Researcher: The surface this nanobody covers is a patch of two short helices and their adjoining loops, on a class I SAM-dependent methyltransferase from Streptomyces. Numbering runs sequentially along each chain, not by an antibody scheme.

The target is: MIIRTEYAKLYMDTQLNHSSGYFTDADMSLDSAQRAKTEAVLRSCRIRPSMRVLDIGCGWGSTARAAADAYRAEVTGITLSSEQHAYAVARETGRPAGRRVDFRLQRWEEFDEPVDRIICVNAFETFENKESFLPHCRALLPPGGVMVMLAVTAERPIFRVTPKGRVVTLGESAGFDVAVSDSLSAHYARTLELFVENLRRNRAEAVALAGEVEVDKQVAHYAQCAEFLRRGMNDMFEFVFTAR

The starting binder is: QVQLVESGGGLVQAGGSLRLSCAVSGRTTPYAPKGWFRQAPGKEREFVATIRGAAGRTLYADSVKGRFTISRDTAKNMVFLQMNSLKIEDTALYYCAVAERPSRRGGLRPEEYNYWGQGTQVTVSS

Modeller: Every structure and effect here is computed, not measured. The binder's CDR1 lies against the target helix around P135, CDR2 meets the acidic stretch from E109 to D112, and CDR3 reaches toward L140 and P142.

Researcher: The first trial is T29M, in CDR1. The binder's threonine rests against the target's R138. Do the predictions say to avoid it?

Modeller: Not necessarily; it comes out neutral. Methionine finds no lasting contact, and the binder's R27 now sits near the similarly charged R138. The threonine's packing probably contributes little. The starting binder remains the working design.

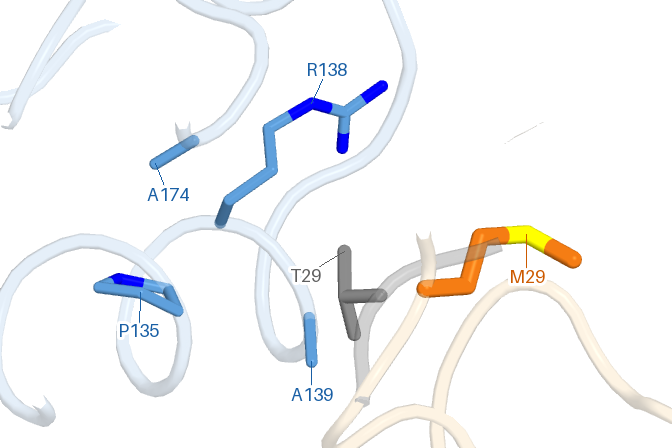
T29M near target P135, R138, A139 and A174, with the old side chain gray, the new one orange and target residues blue. Here and below, any dashes link polar atoms that lie close in one sampled model; the text counts only contacts that most of the models share.

Researcher: In CDR2, R57 lies against the target's E110, hydrogen-bonds to its backbone and forms a salt bridge with D112. Does R57N show enhanced predicted affinity?

Modeller: Yes, and it joins the working design. Asparagine keeps the bond to the E110 backbone and replaces the salt bridge with a hydrogen bond to D112. A short amide may satisfy both partners with less flexibility to give up.

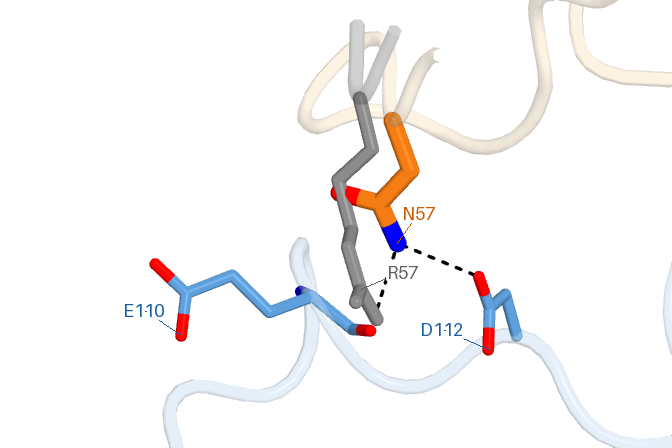
R57N beside target E110 and D112.

Researcher: The binder's R52 also touches the target's D112 and pairs with its charge. Does R52K raise, lower or preserve modelled binding?

Modeller: It lowers it, so arginine stays. Lysine still touches D112, but the salt bridge is gone. Elsewhere, binder T29 gains contact with target A139, while binder R101 loses a hydrogen bond to the L140 backbone. Arginine's broad guanidinium probably meets the carboxylate in a way lysine cannot.

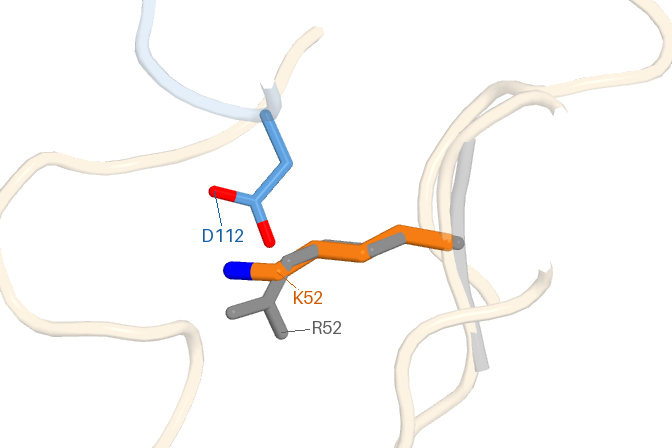
R52K beside target D112.

Researcher: Binder N57 now hydrogen-bonds to the target's D112 and the backbone of E110. Any predicted benefit from N57Y?

Modeller: None; it's a major liability, and we keep asparagine. The variant cannot be placed on the target with confidence, so its contacts are unknown. A rigid ring may not fit where both arginine and asparagine reach the backbone.

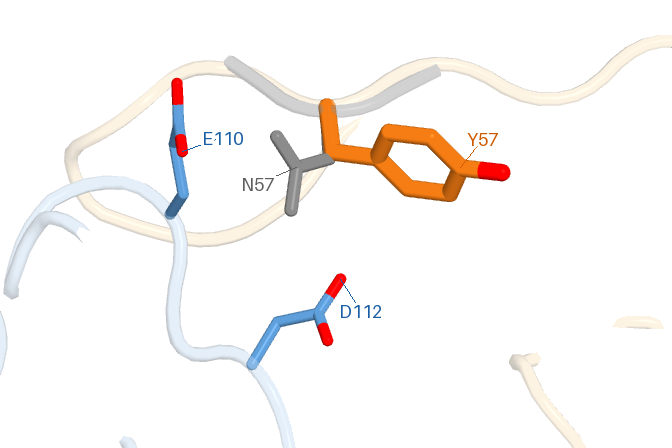
N57Y laid onto the earlier design's pose, with target E110 and D112.

Researcher: Back to the binder's T29, against target R138. Should T29V be avoided?

Modeller: Not necessarily; predicted binding is about the same, and the change isn't carried forward. Valine touches both R138 and A139, and binder R101 picks up the target's P114. Valine resembles threonine in shape, which suggests the hydroxyl does little here.

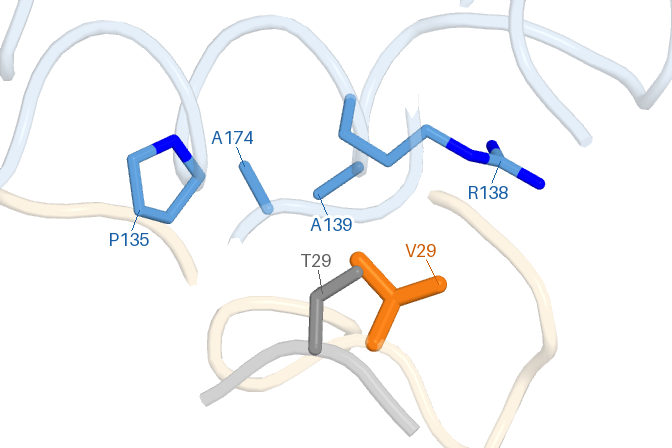
T29V with target P135, R138, A139 and A174.

Researcher: In CDR3, P102 sits against the target's D112, E113 and L140. Is P102Y expected to bind more tightly than the working design?

Modeller: No, comparably, so proline stays. Tyrosine contacts D112, P114, A139 and L140, and its backbone bonds to that of A139, which binder T29 also now touches. However, binder R101 loses its hydrogen bonds to the V115 and L140 backbones, and binder R52 stops packing against D112. The gains and losses plausibly cancel.

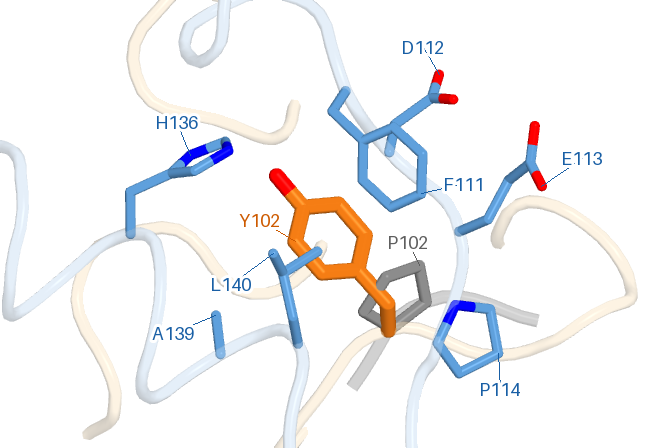
P102Y among target F111, D112, E113, P114, H136, A139 and L140.

Researcher: T29N replaces that same binder threonine beside target R138. Is binding predicted to rise, fall or hold?

Modeller: It rises, and N29 enters the working design. Asparagine hydrogen-bonds to the target backbone at P135 and lies against A139, although binder P30 loses touch with P135. The amide may suit this part of the helix better than threonine or a nonpolar side chain does.

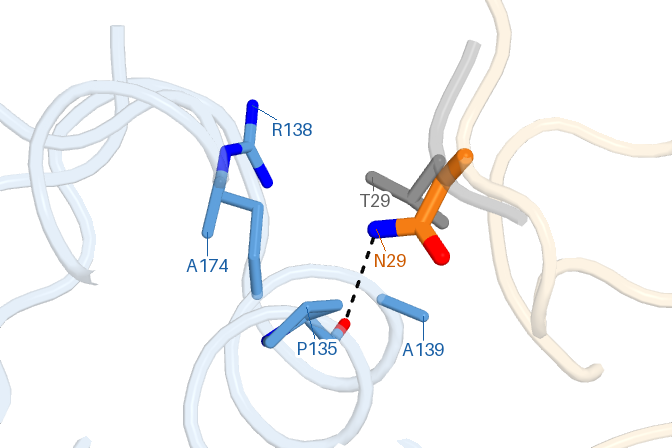
T29N with target P135, R138, A139 and A174.

Researcher: Binder R101 hydrogen-bonds to the target backbone at V115 and L140 and rests on L141 and P142, but it is also near a like charge, the target's own R52. Any computed benefit from R101Y?

Modeller: None. Predicted binding falls sharply, and arginine is retained. No reliable binding arrangement emerges. Tyrosine removes the like charge, but it probably cannot replace arginine's ability to donate hydrogen bonds to separate backbone carbonyls.

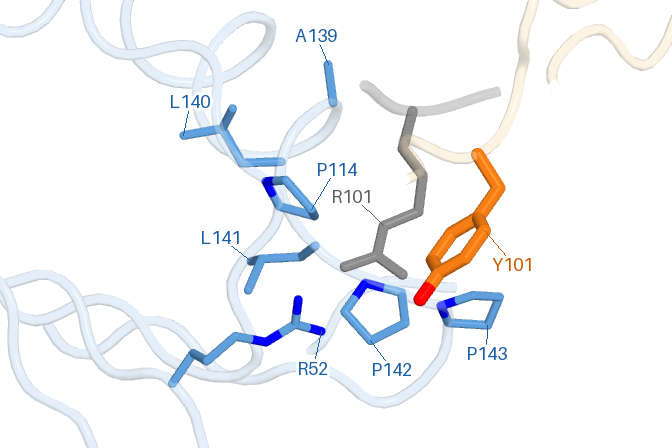
R101Y laid onto the earlier design's pose, with target R52, P114, A139, L140, L141, P142 and P143.

Researcher: In CDR2, A54 nestles against the target's W108, E109 and H136, and its backbone hydrogen-bonds to H136. Should A54I be avoided?

Modeller: Yes, predicted binding drops steeply, so alanine stays. It is unclear where this variant would sit. The likely problem is space: a methyl already touches the surrounding residues, and a branched side chain could push the loop away.

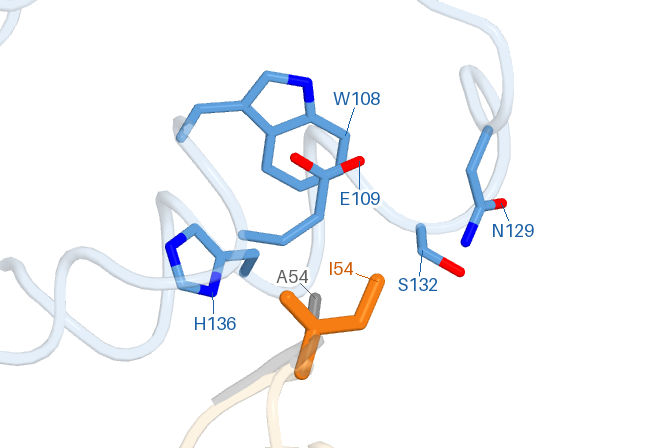
A54I among target W108, E109, N129, S132 and H136.

Researcher: Next door, binder G53 only grazes the target's E109 and H136. Does G53A enhance modelled affinity?

Modeller: Yes, and the working design takes it. Alanine lightly brushes E109, F111, D112 and H136, and binder A54 gains a backbone-to-backbone hydrogen bond with E109. With so little direct contact, the benefit may come from steadying the loop, since alanine allows fewer conformations than glycine.

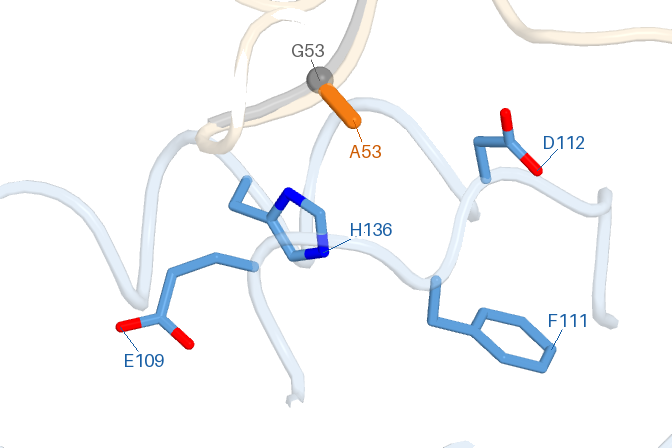
G53A with target E109, F111, D112 and H136.

Researcher: In CDR3, E100 makes only glancing contact with the target's A139. Does E100D raise, lower or preserve predicted binding?

Modeller: It preserves it, and the working design is unchanged. Aspartate skims A139 just as lightly. Shortening an acid at the fringe of the interface seems to matter little.

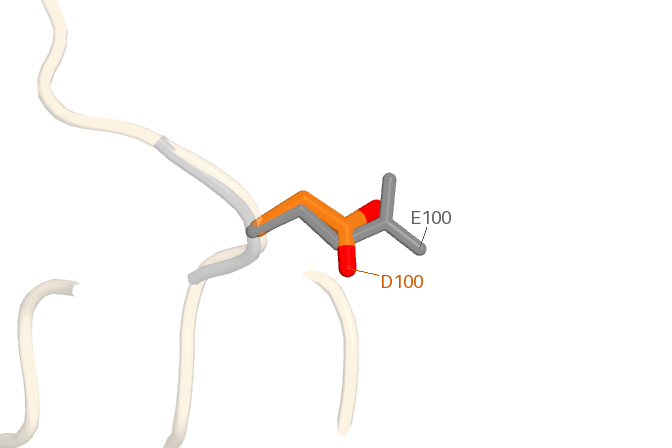
E100D, with no target residue close enough to be drawn.

Researcher: R101Y comes up again, now with A53 in place. The binder's arginine lies on target P114, L141 and P142, still bonded to the V115 and L140 backbones and near the target's R52. Any predicted benefit in this setting?

Modeller: None; it is again a severe liability and is dropped. This time contacts can be described: tyrosine touches only P142, and binder A54 loses its backbone bond to E109. The missing V115 and L140 bonds support the idea that arginine anchors CDR3.

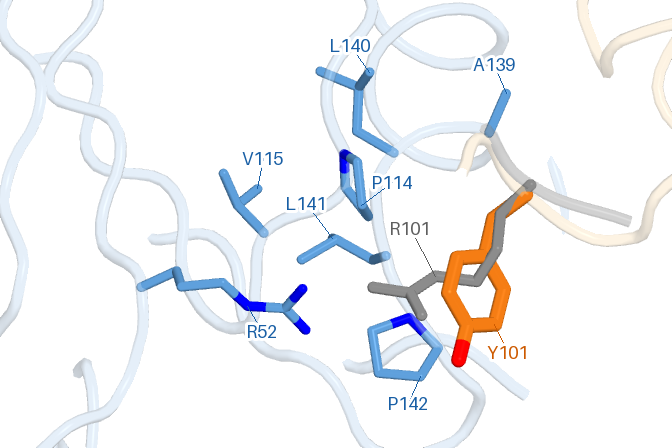
R101Y with target R52, P114, V115, A139, L140, L141 and P142.

Researcher: R101I puts an aliphatic side chain in place of that arginine, with its backbone partners and its proline and leucine neighbours on the target. Should it be avoided?

Modeller: Yes, modelled binding is far weaker, so R101 stays. Isoleucine holds no consistent contact. Binder P102 gains the target's L141 but leaves D112 and E113, and A54 again loses its E109 bond. Hydrophobicity apparently cannot substitute for arginine's reach and hydrogen bonding.

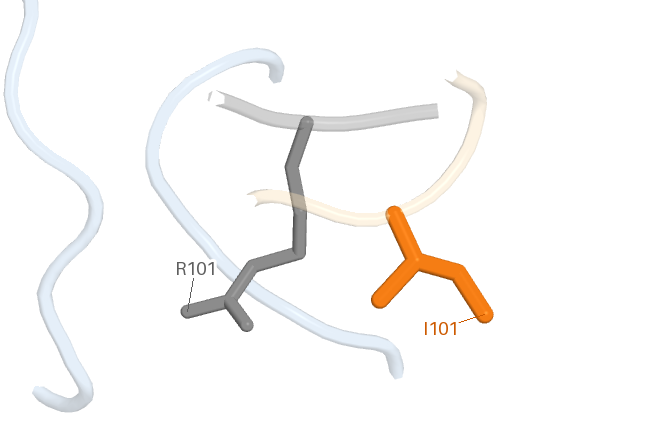
R101I, with the old binder laid onto the new pose and no target residue close enough to be drawn.

Researcher: Binder N29 bonds to the target's P135 backbone and touches A139. Is N29S predicted to have higher affinity?

Modeller: No, lower, and asparagine remains. Serine makes the same contacts, so they don't explain the difference. Farther away, binder R101 loses its bond to L140 and its contact with L141. Perhaps the shorter side chain shifts how the whole binder sits.

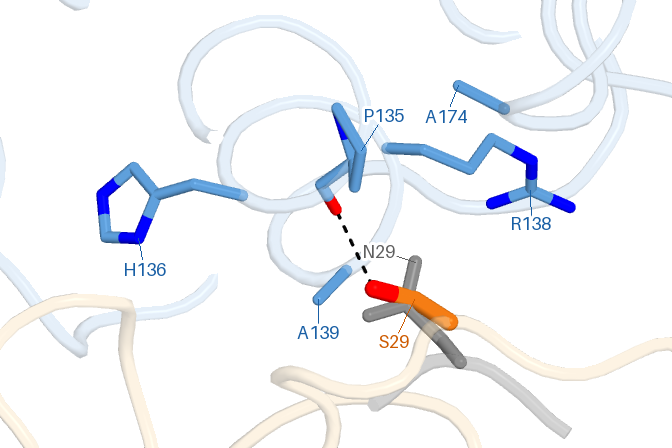
N29S with target P135, H136, R138, A139 and A174.

Researcher: Also in CDR1, Y31 hydrogen-bonds to the target's S132 and lies across S132, P135 and H136. What is the predicted direction for Y31H: up, down or level?

Modeller: Far down, so tyrosine is kept. Histidine still meets P135 and H136 but loses S132 entirely. Its smaller ring probably cannot span the distance that tyrosine's hydroxyl does.

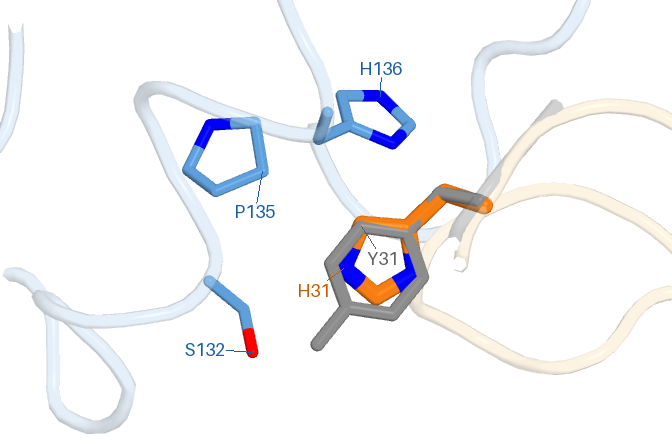
Y31H with target S132, P135 and H136.

Researcher: Binder A32 is just within reach of the target's A139. Any expected benefit from A32K?

Modeller: No benefit and no harm are predicted, and alanine stays. Lysine settles against A139, while binder N29 shifts its packing from A139 to P135. The new charge finds no partner, so this may simply redistribute contact.

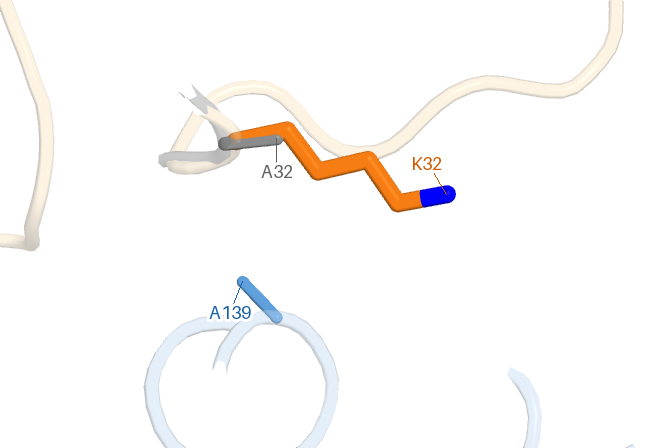
A32K beside target A139.

Researcher: Which design comes out best overall?

Modeller: The one combining R57N, T29N and G53A. It is predicted to bind far better than the start, with a confidently modelled interface.

Its sequence is: QVQLVESGGGLVQAGGSLRLSCAVSGRTNPYAPKGWFRQAPGKEREFVATIRAAAGNTLYADSVKGRFTISRDTAKNMVFLQMNSLKIEDTALYYCAVAERPSRRGGLRPEEYNYWGQGTQVTVSS

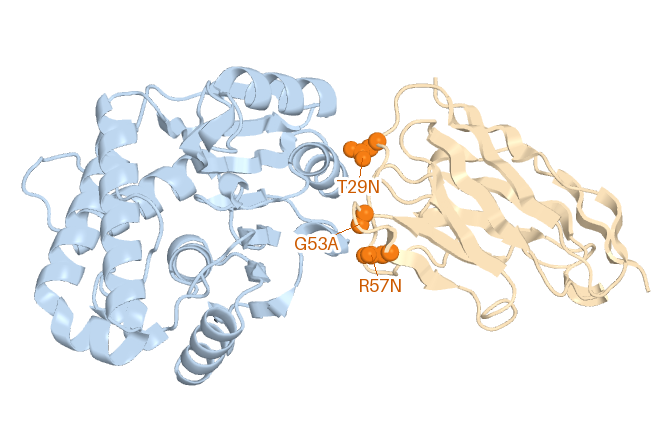
The whole final complex, with the target pale blue, the binder pale orange and side chains that differ from the start as orange spheres.

Researcher: What does this target want from a binder?

Modeller: The predictions favor well-placed hydrogen bonds, many to the target's backbone, over added bulk. In CDR1, they favor tyrosine at 31 to reach S132 and asparagine at 29 for the P135 backbone. In CDR2, they favor arginine at 52 to pair with D112, asparagine at 57 to link E110 and D112, and alanines at 53 and 54, which with A55 let the loop lie close against E109. In CDR3, they favor arginine at 101 for the V115 and L140 backbones, despite the positive charge nearby.

Binder positions 32, 100 and 102 tolerate the substitutions tried, without predicted gain. The models argue most strongly against isoleucine at 54, tyrosine at 57, histidine at 31, and tyrosine or isoleucine at 101. They also disfavor lysine at 52 and serine at 29, even though those keep the charge or the polarity of the residues they replace.